# Replacements in a helical minibinder against a Tox-PL-2 domain

A glutamate on a target loop stood out at this site, held by a binder arginine and glutamine while a tryptophan hydrogen-bonded to its backbone. The target was a Tox-PL-2 domain-containing protein from Cyanophyceae, and the binder had 94 residues.

Target sequence: MKYLTLKQKQYLAEIANSYANLQCVQCAVAIKNYLQLVGIQGKLITINTQADLDYRNCFLYDDSIGGDAISETGYHEGVMVIIDGIEIVFDNHHPQGVAKVEWLANFQFFGKIHLGQELIVIEENF

Starting binder: GLTRREQFEQELRELEEWADRQVAQAARRYQEALELTEIFGRELRDAMGGPDADAERFVRQTRARLEATHERRLEMVGELFRAFLRALLQKYFG

Predicted starting complex, target first:
Amino acid sequence: MKYLTLKQKQYLAEIANSYANLQCVQCAVAIKNYLQLVGIQGKLITINTQADLDYRNCFLYDDSIGGDAISETGYHEGVMVIIDGIEIVFDNHHPQGVAKVEWLANFQFFGKIHLGQELIVIEENF
Amino acid sequence: GLTRREQFEQELRELEEWADRQVAQAARRYQEALELTEIFGRELRDAMGGPDADAERFVRQTRARLEATHERRLEMVGELFRAFLRALLQKYFG
């Protein structure tokens, strides 16, 4: 398994930091394609609140950031890489990465708060 | 308070505003991402110091994926709009 070098982590953070709120998919595309270019394996992780079943789930929030919704469709993406044996996720709001468990736990939406619903999480290897 | 008809009309306006916002944001975010891709392509070419093929592949693959992702996002907005409209009609007229 090939590991990220310090320079590669720094550039990955610069990529992620370049994307604004509501640009999660574009950020994930750039990070994934960069990792593939440099030969690092990882996972694309998609988050879905099933807003099509309940429109109140459209607005997705991240407790680690607070403030405005990070998605207005209930859909979000991040890229996971293993660093020092830990699953670390990068997205446009976490250019330095965050542990996958914390990343998932910080998401909030109407159905989770009021109806006991859970995120749909889909992972795709690359 | 609002009559039932006025409540329906307000919710319909909110749905339409949400949809319009999604389309406008998708277009803006797509164009911004294309611009960033060109910047990253130049930075990668400079940083690698080697053949341009890797940087050109990164740019080509990223632009292609951005276009496909943009199309899927517009499709998703349409699907969500129809689901929300159906639910709204059922709430007030079902």

Every structure and outcome here came from prediction, with nothing measured in an assay. Each binder mutant was made from, and compared with, the incumbent, the best design so far.

## Glu32Thr/Met76His/Phe84Ile

Binder Glu32, on helix 1, hydrogen-bonded to target Gln23. On helix 2, Met76 lay against target Thr73 and Tyr75, and Phe84 against target Ala51, Tyr55 and Cys58. Predicted affinity was far lower, and the mutant could not be placed reliably. Lost hydrogen bonding or nonpolar packing may have contributed, but no replacement could be singled out.

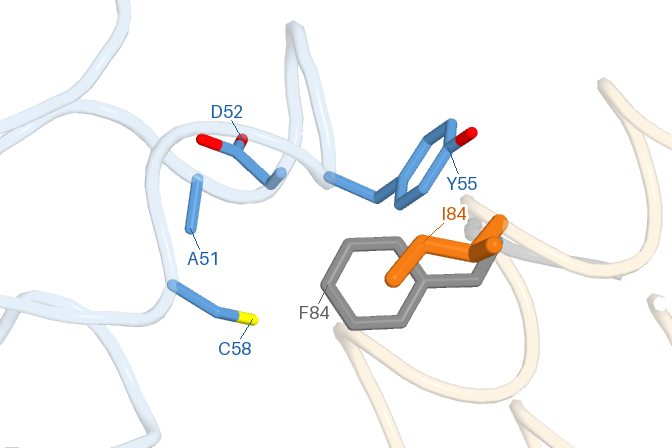
Phe84Ile overlaid on the incumbent's pose, with the old side chain gray, the new one orange, and target Ala51, Asp52, Tyr55 and Cys58 blue. The close-ups each come from a single predicted structure, whose polar contacts are dashed; the text follows the consensus of the predictions, so the two can differ.

## Leu80Met

Leu80, on binder helix 2, rested against target Ala51, Asp52 and Thr73. Methionine lowered predicted affinity. It kept only Thr73, while binder Met76 lost target Tyr75 and binder Ala83 lost target Asp52. The longer, unbranched chain may have unsettled its neighbours in this background.

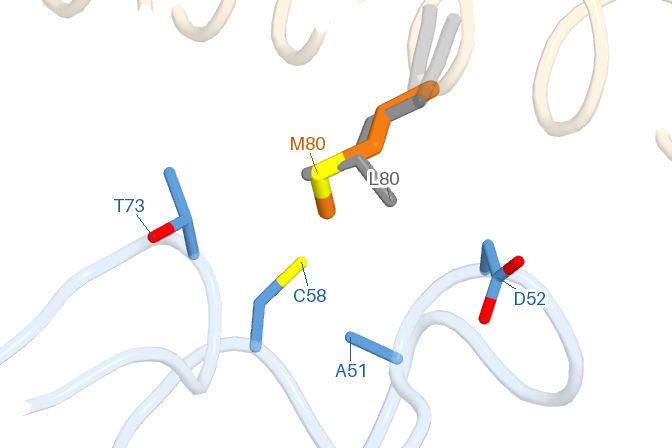
Leu80Met beside target Ala51, Asp52, Cys58 and Thr73.

## Asp54Ser

Early in binder helix 2, Asp54 leaned on target Leu37. With serine, predicted affinity was much lower. Ser54 scarcely reached Leu37, binder Trp18 and Phe84 lost target Cys58, and binder Leu44 lost target Tyr11. Serine was perhaps too small to support this end of the interface.

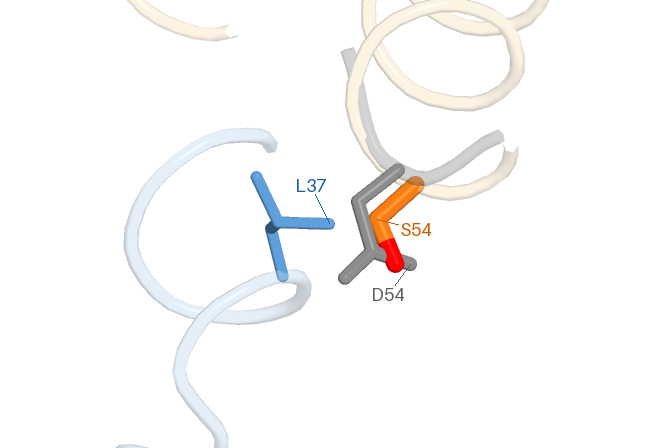
Asp54Ser beside target Leu37.

## Ala83Leu

Binder Ala83, on helix 2, sat against target Asp52. Predicted affinity fell steeply, and no dependable binding arrangement emerged. A space suited to a methyl group probably could not take leucine.

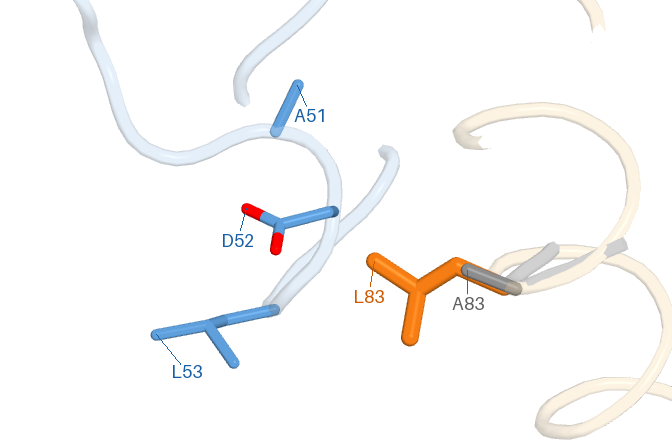
Ala83Leu overlaid on the incumbent's pose, with target Ala51, Asp52 and Leu53.

## Trp18His/Gln25His/Leu44Phe

On binder helix 1, Trp18 touched target Cys58 and hydrogen-bonded to the Glu72 backbone, Gln25 grazed target Leu22 and Glu72, and Leu44 met target Tyr11 and Tyr34. The mutant had far lower predicted affinity and an uncertain placement. A smaller ring at 18 or crowding at 44 was plausible, although the three effects were inseparable.

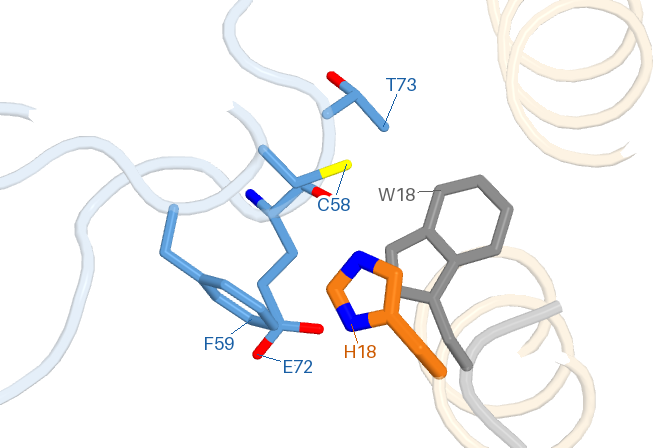
Trp18His overlaid on the incumbent's pose, with target Cys58, Phe59, Glu72 and Thr73.

## Thr69Ala

Midway along binder helix 2, Thr69 contacted target Val25. Alanine gave higher predicted affinity, and this mutant replaced the starting design as incumbent. Ala69 only brushed Val25, so contacts did not explain the gain. Alanine's stronger preference for helices may have helped.

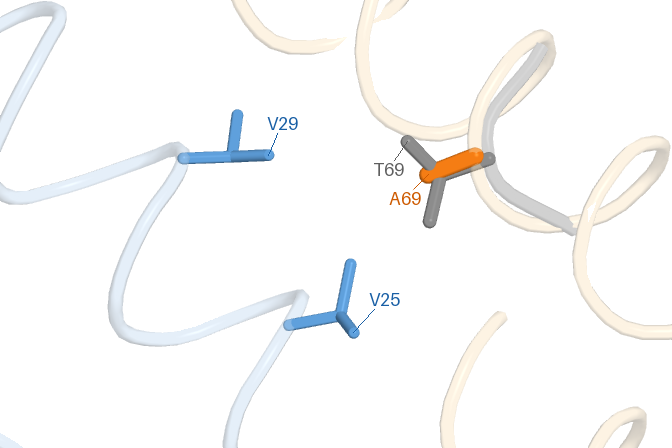
Thr69Ala beside target Val25 and Val29.

## Gln22His

Gln22, on binder helix 1, hydrogen-bonded to target Glu72. Predicted affinity dropped sharply, leaving no trustworthy model of the complex. A rigid imidazole presumably could not reach the carboxylate as the flexible amide had.

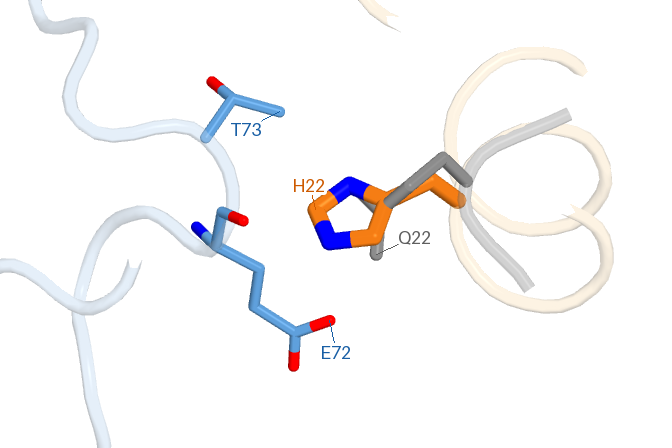
Gln22His overlaid on the incumbent's pose, with target Glu72 and Thr73.

## Arg29Asn

Binder Arg29, on helix 1, hydrogen-bonded to the backbone of target Asn21 and met target Gln23 through packing and a backbone hydrogen bond. Predicted affinity rose, and the replacement was kept. Asn29 still lay against Gln23 and hydrogen-bonded both to it and to the backbone of target Leu22. A short amide seemed to match this loop better than a long cation.

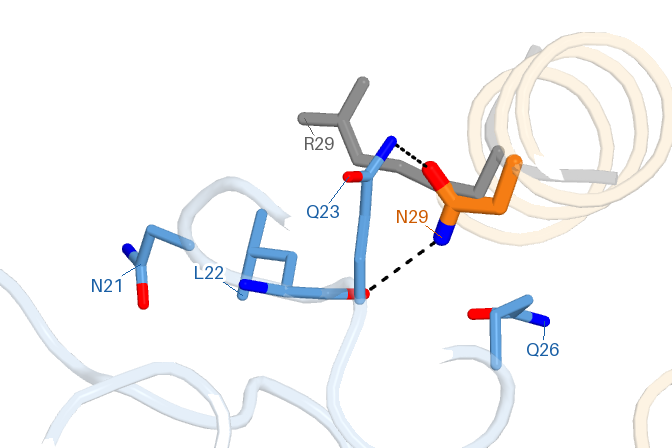
Arg29Asn beside target Asn21, Leu22, Gln23 and Gln26.

## Ala47Leu/Gly50Val/Arg65Asp

Binder Ala47, on helix 1, and Gly50, in the following loop, had no persistent target partners. Arg65, on helix 2, lay against target Asn33 and hydrogen-bonded to it and Gln36, but sat near the like charge of target Lys32. Predicted affinity was higher, and all three replacements entered the incumbent.

Leu47 made a backbone hydrogen bond with target Lys7, Val50 met target Leu37, and Asp65 touched target Val29 while still bonding to Asn33. Binder Met48 gained target Lys7 and Tyr11, binder Met76 gained target Thr73, and binder Glu43 no longer sat near target Glu14. Added packing and reduced repulsion could both have helped, with no single replacement earning the credit.

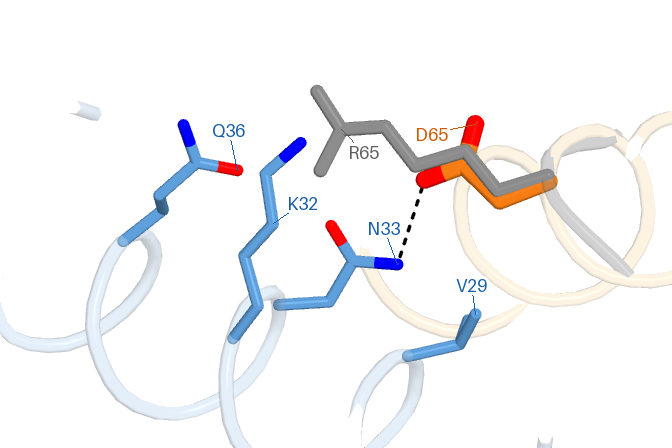
Arg65Asp beside target Val29, Lys32, Asn33 and Gln36.

## Arg73Gln

Arg73, on binder helix 2, hydrogen-bonded to target Thr73. Predicted affinity was essentially unchanged, so the incumbent stayed. Gln73 only skimmed the threonine, while binder Gln25 settled against target Leu22. The hydrogen bond was apparently dispensable or compensated.

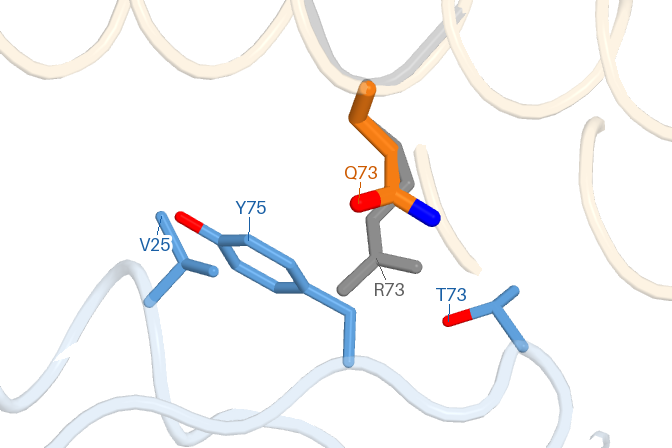
Arg73Gln beside target Val25, Thr73 and Tyr75.

## Phe40Met

Binder Phe40, on helix 1, nestled among target Ile15, Ser18 and Tyr19. Methionine left predicted affinity about level and was not kept. It retained Ile15 and reached target Ala30, suggesting that different nonpolar packing could serve equally well.

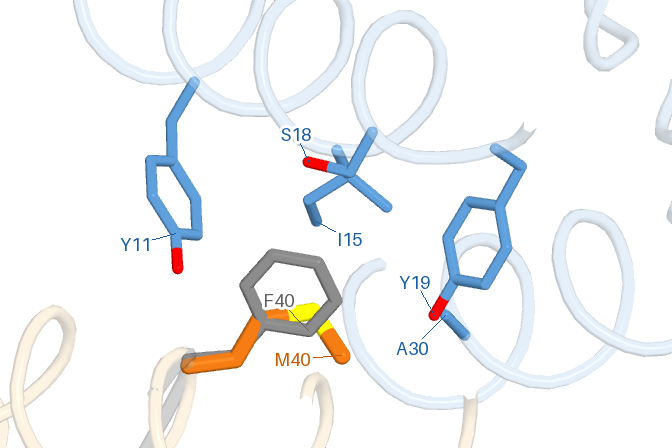
Phe40Met among target Tyr11, Ile15, Ser18, Tyr19 and Ala30.

## Phe40His

The same binder phenylalanine, against target Ile15, Ser18 and Tyr19, became histidine. Predicted affinity hardly moved, and Phe40 remained. His40 touched Ile15, hydrogen-bonded to Tyr19 and made a backbone hydrogen bond with target Tyr11, while binder Trp18 and Phe84 gained target Cys58. Polar bonds may have offset the lost nonpolar surface.

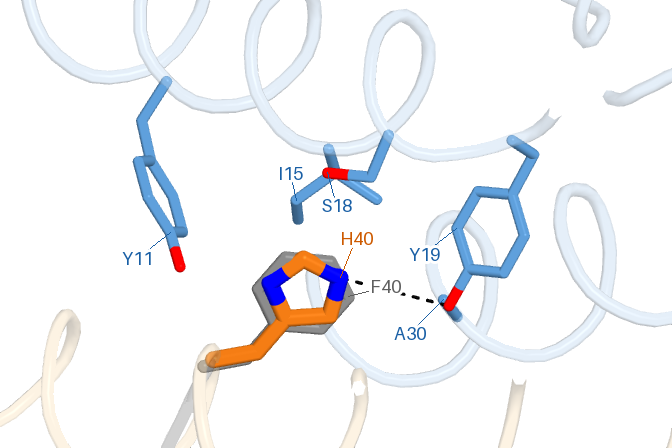
Phe40His among target Tyr11, Ile15, Ser18, Tyr19 and Ala30.

## Phe40Trp/Val50Tyr/Ala69Glu

In the incumbent, Phe40 met target Ile15, Ser18 and Tyr19, Val50 touched target Leu37, and Ala69 grazed target Val25. The mutant showed similar predicted affinity and was set aside.

Trp40 kept Ile15 and Ser18 and hydrogen-bonded to Tyr19, Tyr50 added target Val38, and Glu69 pressed on Val25 but approached target Glu77. That repulsion, and the loss of binder Leu47's bond to target Lys7, may have cancelled the extra packing.

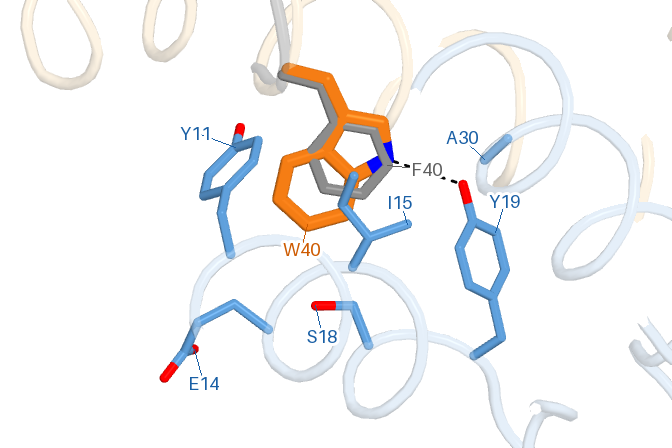
Phe40Trp among target Tyr11, Glu14, Ile15, Ser18, Tyr19 and Ala30.

## Asp54Ile

Binder Asp54 still rested on target Leu37. Isoleucine made no appreciable difference to predicted affinity and was not carried forward. It held Leu37, although binder Leu44 lost that contact. Together with the serine result, this suggested that reach mattered more than charge here.

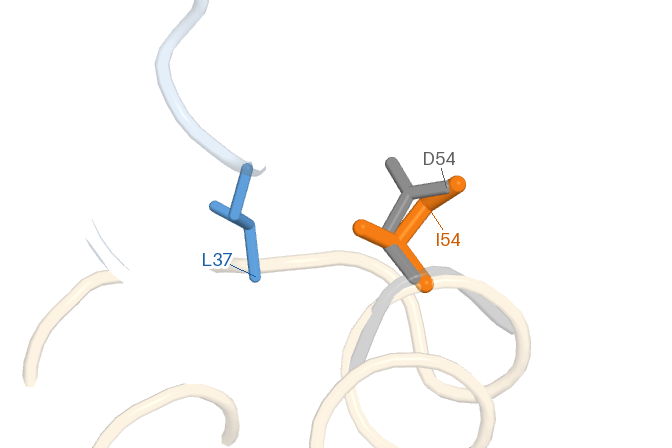
Asp54Ile beside target Leu37.

## Phe58Ala

Phe58, on binder helix 2, covered target Asn33 and Tyr34. Predicted affinity held roughly steady without the ring, and the incumbent stood. Ala58 touched target Leu37, binder Thr62 traded its hydrogen bond to Asn33 for packing, binder Leu44 lost target Tyr11, and binder Trp18 and Phe84 gained target Cys58. The interface seemingly resettled enough to compensate.

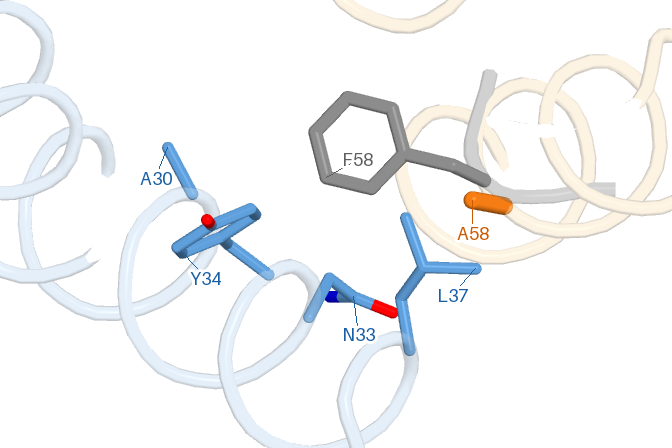
Phe58Ala beside target Ala30, Asn33, Tyr34 and Leu37.

## Leu80Gln

Binder Leu80 contacted target Ala51, Asp52 and Thr73. Glutamine gave comparable predicted affinity, so leucine stayed. Gln80 hydrogen-bonded to the Thr73 backbone, binder Trp18 gained target Tyr55 and Cys58, and binder Gln22 gained Thr73. Binder Ala83 lost Asp52, as it had with methionine. The new bond perhaps supplied compensation that methionine lacked, though the incumbents also differed.

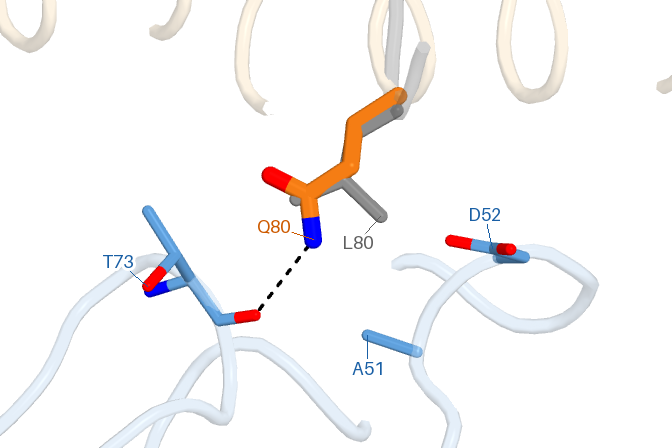
Leu80Gln beside target Ala51, Asp52 and Thr73.

## Glu32Asp/Phe40His/Glu43Gln

Along binder helix 1, Glu32 hydrogen-bonded to target Gln23, Phe40 met target Ile15, Ser18 and Tyr19, and Glu43 both touched and hydrogen-bonded to target Tyr11. Predicted affinity was about the same, and none of the replacements was kept.

Asp32 and Gln43 preserved the earlier contacts. His40 lay against Ile15 and Tyr19, hydrogen-bonded to Ser18 and made a backbone hydrogen bond with Tyr11. Keeping the same partners likely explained the tolerance.

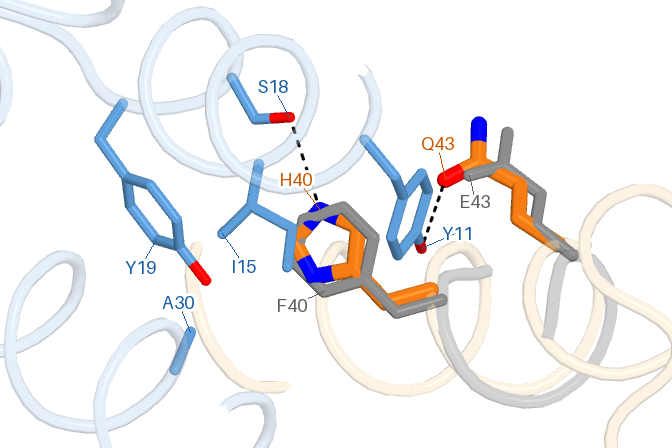
Phe40His/Glu43Gln among target Tyr11, Ile15, Ser18, Tyr19 and Ala30.

## Thr69Ala/Arg29Asn/Ala47Leu/Gly50Val/Arg65Asp

The best design carried these five replacements, and its predicted affinity was far higher than that of the start, with a confidently modelled interface.

Final binder: GLTRREQFEQELRELEEWADRQVAQAARNYQEALELTEIFGRELRDLMGVPDADAERFVRQTRADLEAAHERRLEMVGELFRAFLRALLQKYFG

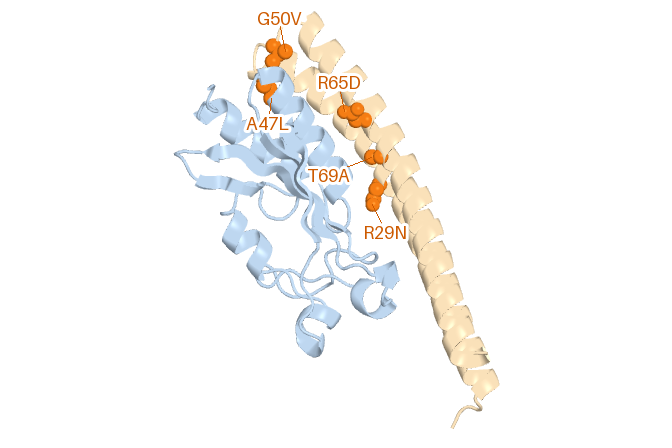
The final complex, with the target pale blue, the binder pale orange, and side chains that differ from the start as orange spheres.

## What the predictions favored

On binder helix 1, the predictions favored Trp18, Arg21 and Gln22 as hydrogen-bond donors around target Glu72, with the clearest evidence for Gln22, and a short amide at 29 facing target Gln23. Binder Leu36, Phe40, Leu44 and Met48 covered the target's helical face, where position 40 accepted methionine or histidine. Nonpolar side chains at binder 47 and 50 and aspartate at 65, facing the region of target Lys32, were favored as a set.

On helix 2, they favored alanine at 69 and 83, enough bulk at 54 to reach target Leu37, and leucine or glutamine at 80. Binder Phe58 and Arg73 were replaceable despite their contacts. The single replacements to avoid were histidine at 22, serine at 54, leucine at 83 and, less severely, methionine at 80. Binder Trp18, Leu44, Met76 and Phe84 looked worth preserving, although they were changed only in combinations.